# Side-chain swaps in a minibinder against RsfS

The target is bacterial ribosomal silencing factor RsfS, a protein that keeps the ribosomal subunits from joining. Its site spans a patch of strands, the neighbouring loops and a largely hydrophobic helical stretch.

Target sequence: MNVEEKAKRCAELAGDYKAEQIVLLNVQGLCSYADYFVICSGRSTRQVQGIADHIEQEMKKHGIRPLGVEGLREGHWVLMDYDDVIVHIFYEPIREIYDLEGLWIDAKTEYLSTVQG

Starting binder, 85 residues: SLNKLVVSMIEAMMAKNPDPEDLETKEKVEHYLVRANFLILDAENAKEGYENSKEDYSKDIEEVKEMIEKLKKYKKELEERLKEL

Computed backbone of the complex, before any changes:
């Protein structure tokens, strides 16, 4: 699975668990930590935790485990390190306050719909 | 390390912190107070992550301590600005 396919799979899994405002950022050449960010939101801290758990469980079925997970206890800003892909799962109000996407305005951005899916 | 990524993003967000004197409404000041509080929490969690690591992150811990002190100072400045409005 190449890096773009891995990022899109994480985004699809987030959508399966009703994540909102799912965005893929191509940060290759802009960030030394990864090639892609997947950024999404949950409407509650419990949903944020649920999204993270769902992604981890489904990726594990394909033999892919995160190198690390941070922020899961609080459910405010969860980061999942899939090596060349970082998944960011925000509690919705925190995402607006941080404006993480504003740090990466030069990144190629793909917005994914949250319609029935 | 994810702690290192978190710290670098907090630092980038701090660089975008407005001068409190440029904030002209209570609502704008309160927005950045909430932001500062969450950044402090994230920085404290990253520091704890470094402290609990088997590897020696002493330099990173000191950098995060300085970051937390800067955020606390900024928070105080916002609180003073809020009193003015």
């Amino acid at each position: 699975m190449n890096v773009e396919e891995k990022a899109k799979r994480c985004a699809e899994l987030a959508g399966d668990y009703k994540a909102e405002q799912i965005v893929l950022l191509n940060v290759q050449g802009l960030c030394s930590y990864a090639d892609y960010f997947v950024i999404c939101s949950g409407r509650s801290t419990r949903q944020v935790q649920g999204i993270a758990d769902h992604i981890e469980q489904e990726m594990k079925k394909h033999g892919i485990r995160p190198l690390g997970v941070e922020g899961l206890r609080e459910g405010h800003w969860v980061l999942m390190d899939y090596d060349d892909v970082i998944v960011h799962i925000f509690y919705e109000p925190i995402r607006e306050i941080y404006d993480l996407e504003g740090l990466w305005i030069d990144a190629k951005t793909e917005y994914l719909s949250t319609v029935q899916g | 390390s994810l702690n290192k990524l978190v710290v670098s993003m907090i630092e980038a967000m701090m660089a975008k912190n407005p001068d409190p004197e440029d904030l002209e409404t209570k609502e704008k000041v309160e927005h950045y107070l909430v932001r500062a509080n969450f950044l402090i929490l994230d920085a404290e969690n990253a520091k704890e992550g470094y402290e609990n690591s088997k590897e020696d992150y002493s330099k990173d811990i000191e950098e995060v301590k300085e970051m937390i002190e800067k955020l606390k100072k900024y928070k105080k400045e916002l609180e003073e600005r809020l009193k003015e409005l």

Binder helix 1 lies across target Tyr33, Trp77, Leu79 and Leu103, while helix 2 meets target His76, Ile94, Ile97 and Tyr98. Structures and outcomes alike are computed, with each effect judged by how a prediction model scores the interface and nothing measured in the lab. Each design is made from, and compared with, the best one so far, called the template.

## Contacts along both helices

Leu5→Ile, Met9→Arg and Arg35→Lys together rank far lower than the starting template. The design has no reliable pose, leaving only the old contacts to interpret. Binder Met9 sits among target Phe37, Trp77, His88 and Leu100, where a charge is probably costly, though the other swaps may contribute.

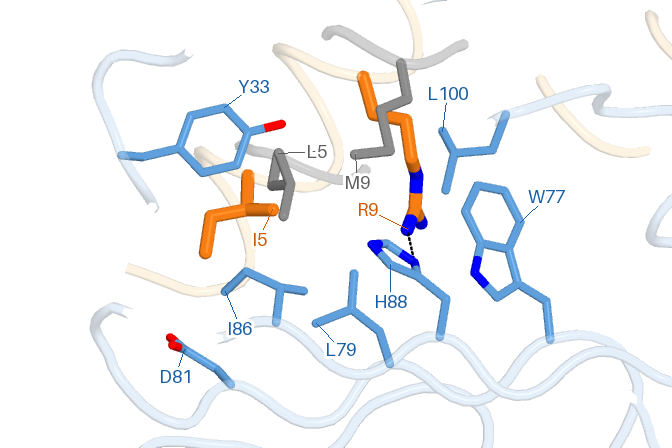
Met9→Arg and Leu5→Ile, with old side chains in gray, new ones in orange and target residues, including Tyr33, Trp77 and His88, in blue. Only one of the repeated predictions is pictured each time, with dashes for its possible hydrogen bonds; only those that persist from model to model count as bonds in the text.

With Leu2→Phe, Asn3→Ser and Asp42→Glu, the modelled interaction gets much weaker, and the binder's placement is again uncertain. In the template, Leu2 rests against target Val69, Glu70, Leu79 and Asp81, and Asp42 hydrogen-bonds to target Tyr98. A larger side chain could upset either fit.

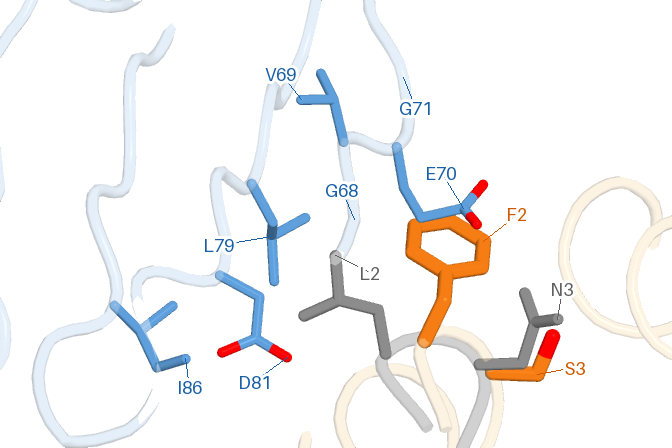
Leu2→Phe and Asn3→Ser, overlaid on the template's pose near target Val69, Glu70 and Leu79.

The design pairing Val34→Trp with Arg35→Phe is far inferior by the score. No dependable pose emerges. Both original residues touch target Ile97, and binder Arg35 hydrogen-bonds to the backbone of target Ile97 and Tyr98. A phenylalanine side chain cannot supply those bonds, and two aromatics may crowd the spot.

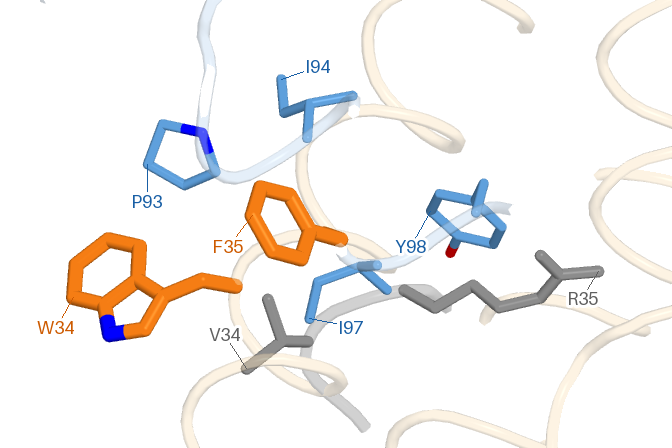
Arg35→Phe and Val34→Trp beside target Ile94, Ile97 and Tyr98.

## Around target Ile97 and the strands

Asn17→Asp with His31→Arg ranks higher and becomes the template. Binder position 17, in a loop, makes no lasting target contact in either form. His31 leans on target Ile97, whereas Arg31 only grazes Glu96 and Ile97. Attraction to the glutamate may help, but the contacts do not clearly explain the gain.

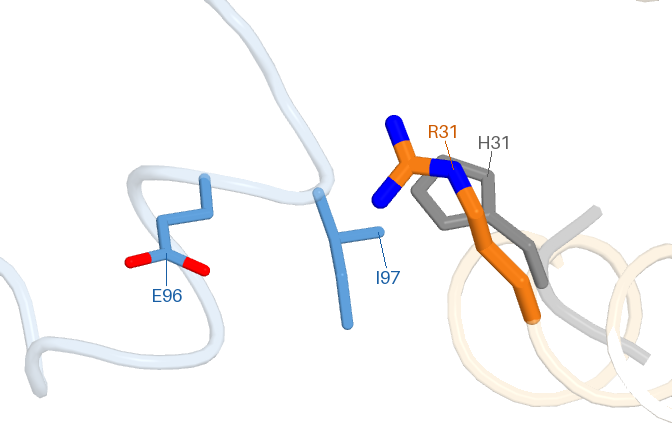
His31→Arg near target Glu96 and Ile97.

Glu24→Lys, Val34→Ile and Phe38→Leu make the modelled interaction stronger, and all are carried forward. Binder position 24 stays clear of the target, Ile34 still meets target Ile97, and Leu38 keeps target His76, Ile94 and Tyr98 as neighbours. The binder backbone at 38 and 39 loses its hydrogen bonds to that tyrosine, while binder Asp42 gains packing against it and Met13 reaches target Leu100. The helices may be resettling, though no single swap can be credited.

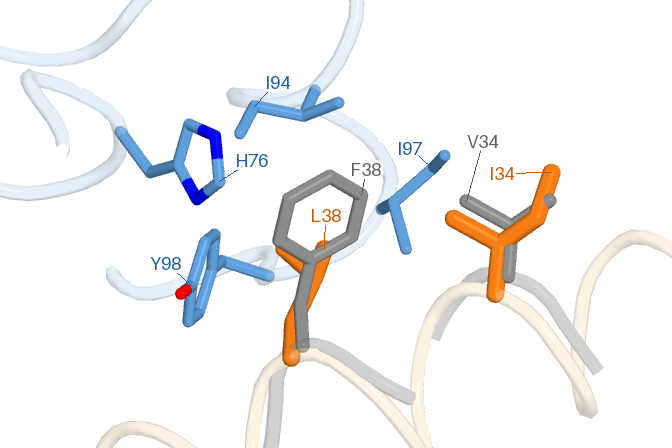
Phe38→Leu and Val34→Ile with target His76, Ile94, Ile97 and Tyr98.

Leu2→Ile alone is superior by the score and joins the template. Both isomers touch target Gly68, Val69, Glu70, Leu79 and Asp81. Nearby, binder Val6 gains target Glu70, and Met9 trades target Leu100 for Tyr33 and Leu79. Branching closer to the backbone may seat helix 1 better on the strands.

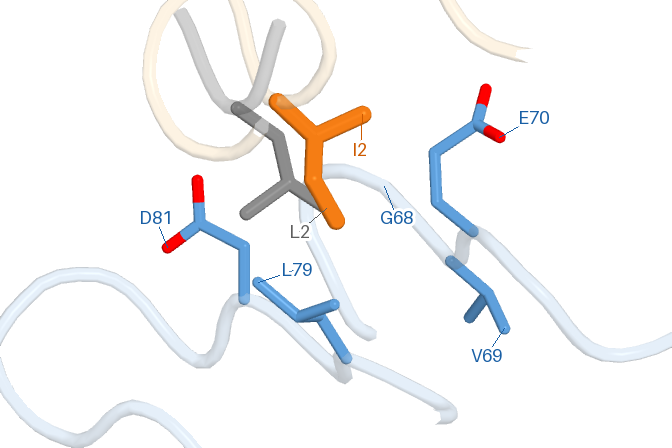
Leu2→Ile against target Val69, Glu70, Leu79 and Asp81.

Ile34→Asn ranks lower. Isoleucine lies against target Ile97, which asparagine scarcely reaches. A polar amide is probably a poor partner for this hydrocarbon side chain.

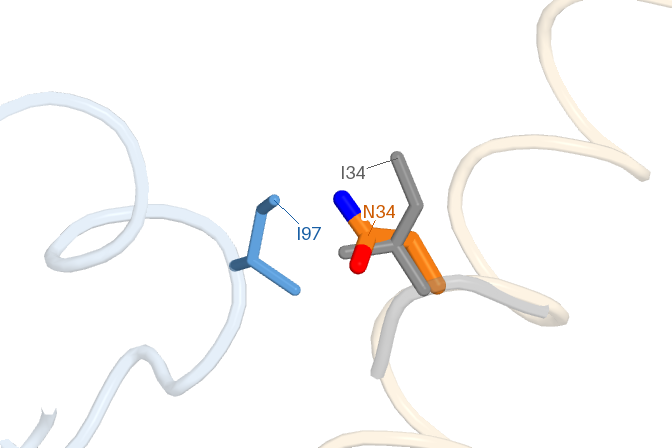
Ile34→Asn beside target Ile97.

## The aromatic patch and its borders

Combining Leu5→Tyr, Ala12→Val and Lys28→Glu makes the modelled interaction much weaker. Tyr5 keeps target Tyr33 and adds Ile86, Val12 keeps target Leu103, and binder position 28 remains off the interface. Binder Met9 loses target Leu79 and His88 while regaining Leu100. The added bulk may shift helix 1, although the charge reversal could also matter.

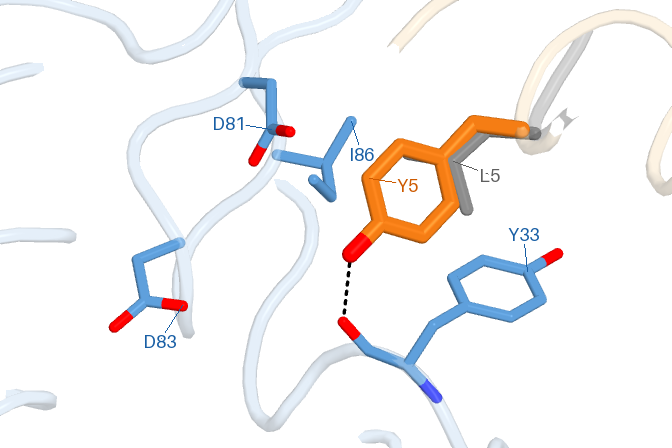
Leu5→Tyr near target Tyr33, Asp81 and Ile86.

Val6→Asp with Leu38→Trp ranks far lower. The binder cannot be placed with confidence. Its Val6 normally touches target Glu70 and Leu79, so aspartate would face a like charge and a nonpolar surface. Tryptophan may also be too large for the space by target His76, Ile94 and Tyr98.

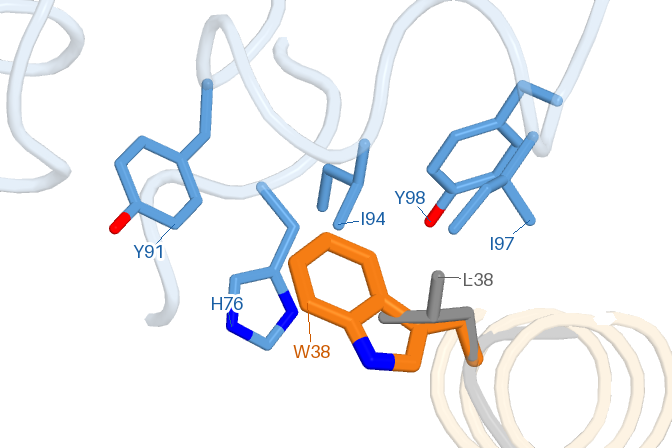
Leu38→Trp, overlaid on the template's pose among target His76, Ile94 and Tyr98.

Ala12→Leu ranks about level with the template and is not kept. Leucine retains target Leu103 and extends to Trp104, while binder Met9 loses target Leu79. There seems to be room here, but little reward for filling it.

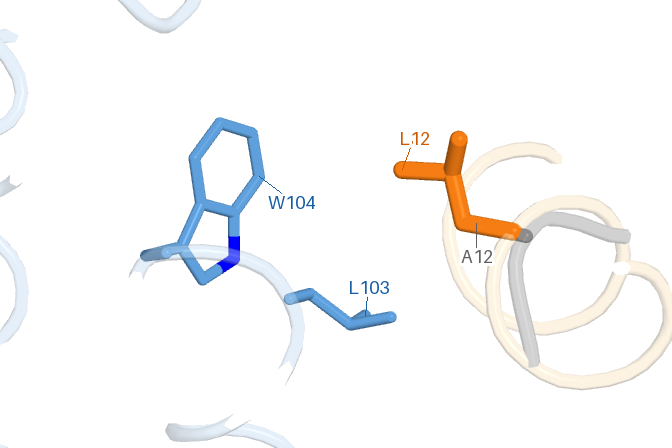
Ala12→Leu with target Leu103 and Trp104.

The design carrying Arg35→Gln, Leu41→Glu and Asp42→Arg is far inferior by the score. Gln35 still touches target Ile97 but lacks arginine's hydrogen bonds to the backbone. Glu41 replaces packing on target Glu74 with a nearby like charge, and binder Asn45 loses its hydrogen bond to that residue. Arg42 bonds to the backbone of target Trp77 instead of to Tyr98. Any of these changes could contribute.

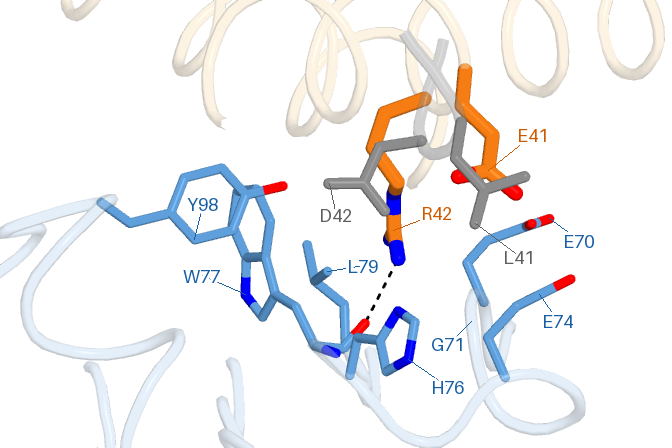
Asp42→Arg and Leu41→Glu near target Glu74, Trp77 and Tyr98.

Val6→Met leaves the modelled interaction essentially unchanged, so valine stays. Methionine keeps target Glu70 and Leu79 and adds Trp77, suggesting that the smaller side chain already provides the useful packing.

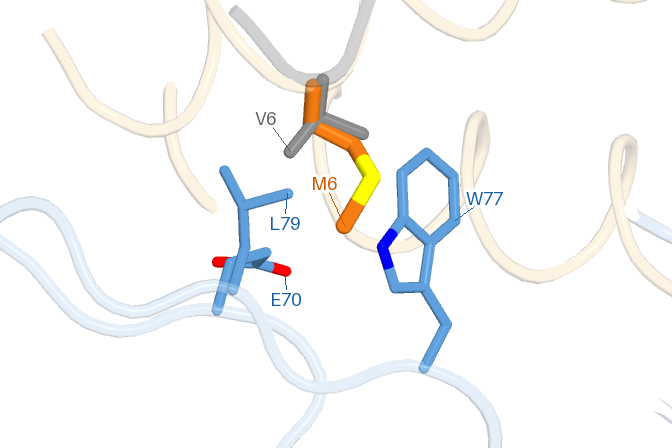
Val6→Met against target Glu70, Trp77 and Leu79.

## Charged edges and target Tyr98

Asn3→Lys, Met13→Ile and Arg31→Asn together rank far lower. Lys3 gains a salt bridge with target Glu70, but Asn31 forfeits the one that Arg31 makes with target Glu96 in the current template. Met13 spans target Trp77, Tyr98 and Leu100, of which isoleucine retains only Tyr98. Binder Arg35 also loses its bond to that tyrosine's backbone. These losses apparently outweigh the new charge pair.

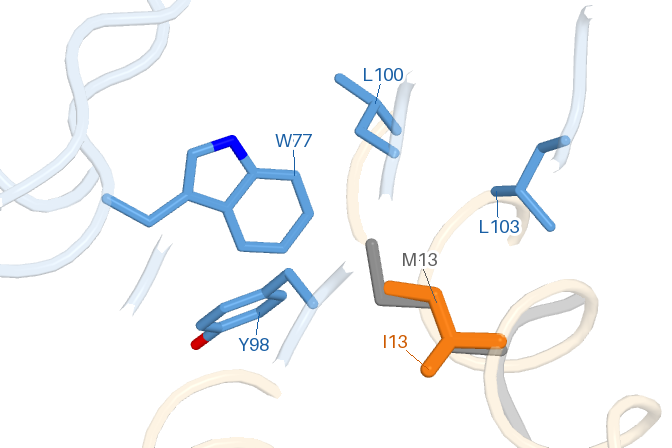
Met13→Ile among target Trp77, Tyr98, Leu100 and Leu103.

With Arg31→Trp, the modelled interaction gets weaker. The ring rests on target Glu96 and Ile97 but cannot form a salt bridge. This single swap suggests that a complementary charge is worth more here than added packing.

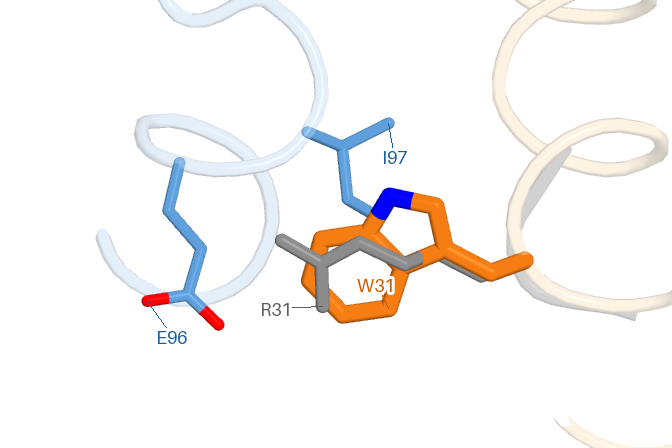
Arg31→Trp beside target Glu96 and Ile97.

Leu39→Met plus Glu48→Ala is far inferior by the score. Methionine only brushes target Tyr98, against which leucine packs, and alanine removes a salt bridge with target Arg73. Packing also lapses between binder Met13 and target Leu100, and between binder Asp42 and target Tyr98. The two swaps' effects cannot be separated.

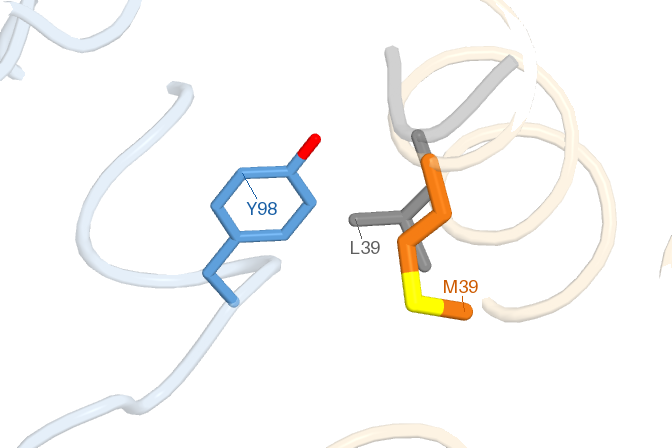
Leu39→Met next to target Tyr98.

Leu5→Arg, Lys16→Asn and Asp42→Ser make the modelled interaction much weaker. Arg5 keeps target Tyr33, adding hydrogen bonds to the backbone of target Tyr33 and Asp83 and a salt bridge with Asp81. However, Asn16 nearly loses target Leu103, and Ser42 gives up the hydrogen bond and packing with target Tyr98. The shortened side chains may cost more than arginine adds.

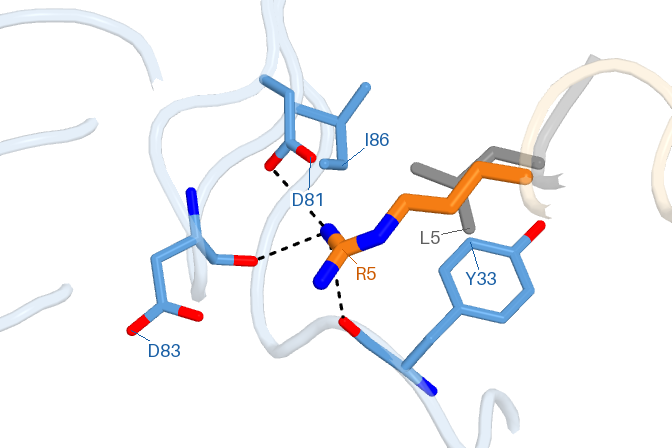
Leu5→Arg near target Tyr33, Asp81, Asp83 and Ile86.

Leu5→Ile ranks about the same as the template, which is retained. Either isomer touches target Tyr33, though binder Met9 loses target Leu79. This tolerance points to Met9→Arg or Arg35→Lys as the likelier problem in the first design, albeit on a different template.

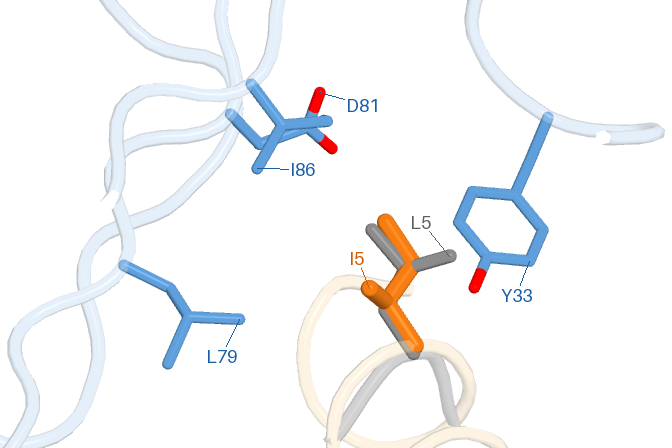
Leu5→Ile with target Tyr33, Leu79 and Ile86.

Asp42→Glu alone ranks far lower. Glutamate lies against target Trp77 and no longer hydrogen-bonds to Tyr98. Binder Met13 also loses target Leu100, and Asn45 its bond to target Glu74. Since the charge is unchanged, side-chain length is the likely cause, and it may also have hurt the earlier design containing this swap.

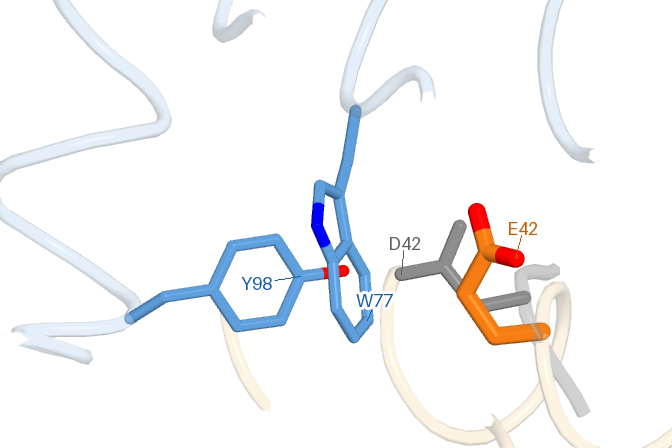
Asp42→Glu beside target Trp77 and Tyr98.

## The whole interface

The best design carries Leu2→Ile, Asn17→Asp, Glu24→Lys, His31→Arg, Val34→Ile and Phe38→Leu. It ranks far higher than the start, and its interface is predicted with confidence.

Final sequence: SINKLVVSMIEAMMAKDPDPEDLKTKEKVERYLIRANLLILDAENAKEGYENSKEDYSKDIEEVKEMIEKLKKYKKELEERLKEL

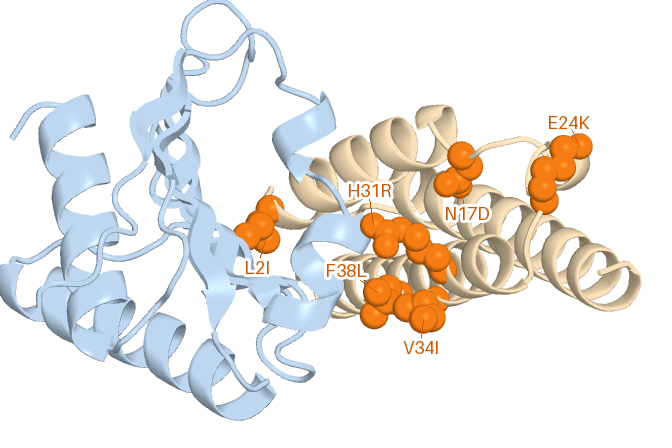
The final complex, with the target in pale blue, the binder in pale orange and side chains that differ from the start as orange spheres.

On binder helix 1, the predictions favor a nonpolar face. Isoleucine at 2 covers the target's strands, and flexible methionines at 9 and 13 flank target Trp77, although neither methionine is tested alone. Position 5 accepts leucine or isoleucine, 6 valine or methionine, and 12 alanine or leucine.

On helix 2, they favor aliphatic side chains at 34, 38 and 39 against target Ile97 and Tyr98. The clearest polar preference is aspartate at 42, hydrogen-bonded to target Tyr98, followed by arginine at 31 opposite target Glu96. Combined swaps give less direct support for keeping binder Arg35 at the target backbone and Glu48 by target Arg73.

The predictions disfavor lengthening binder Asp42, putting asparagine at 34, or trading the charge at 31 for tryptophan. More tentatively, they argue against a charge at 9, acids at 6 or 41 beside the target's glutamates, and bulky aromatics at 34, 35 or 38.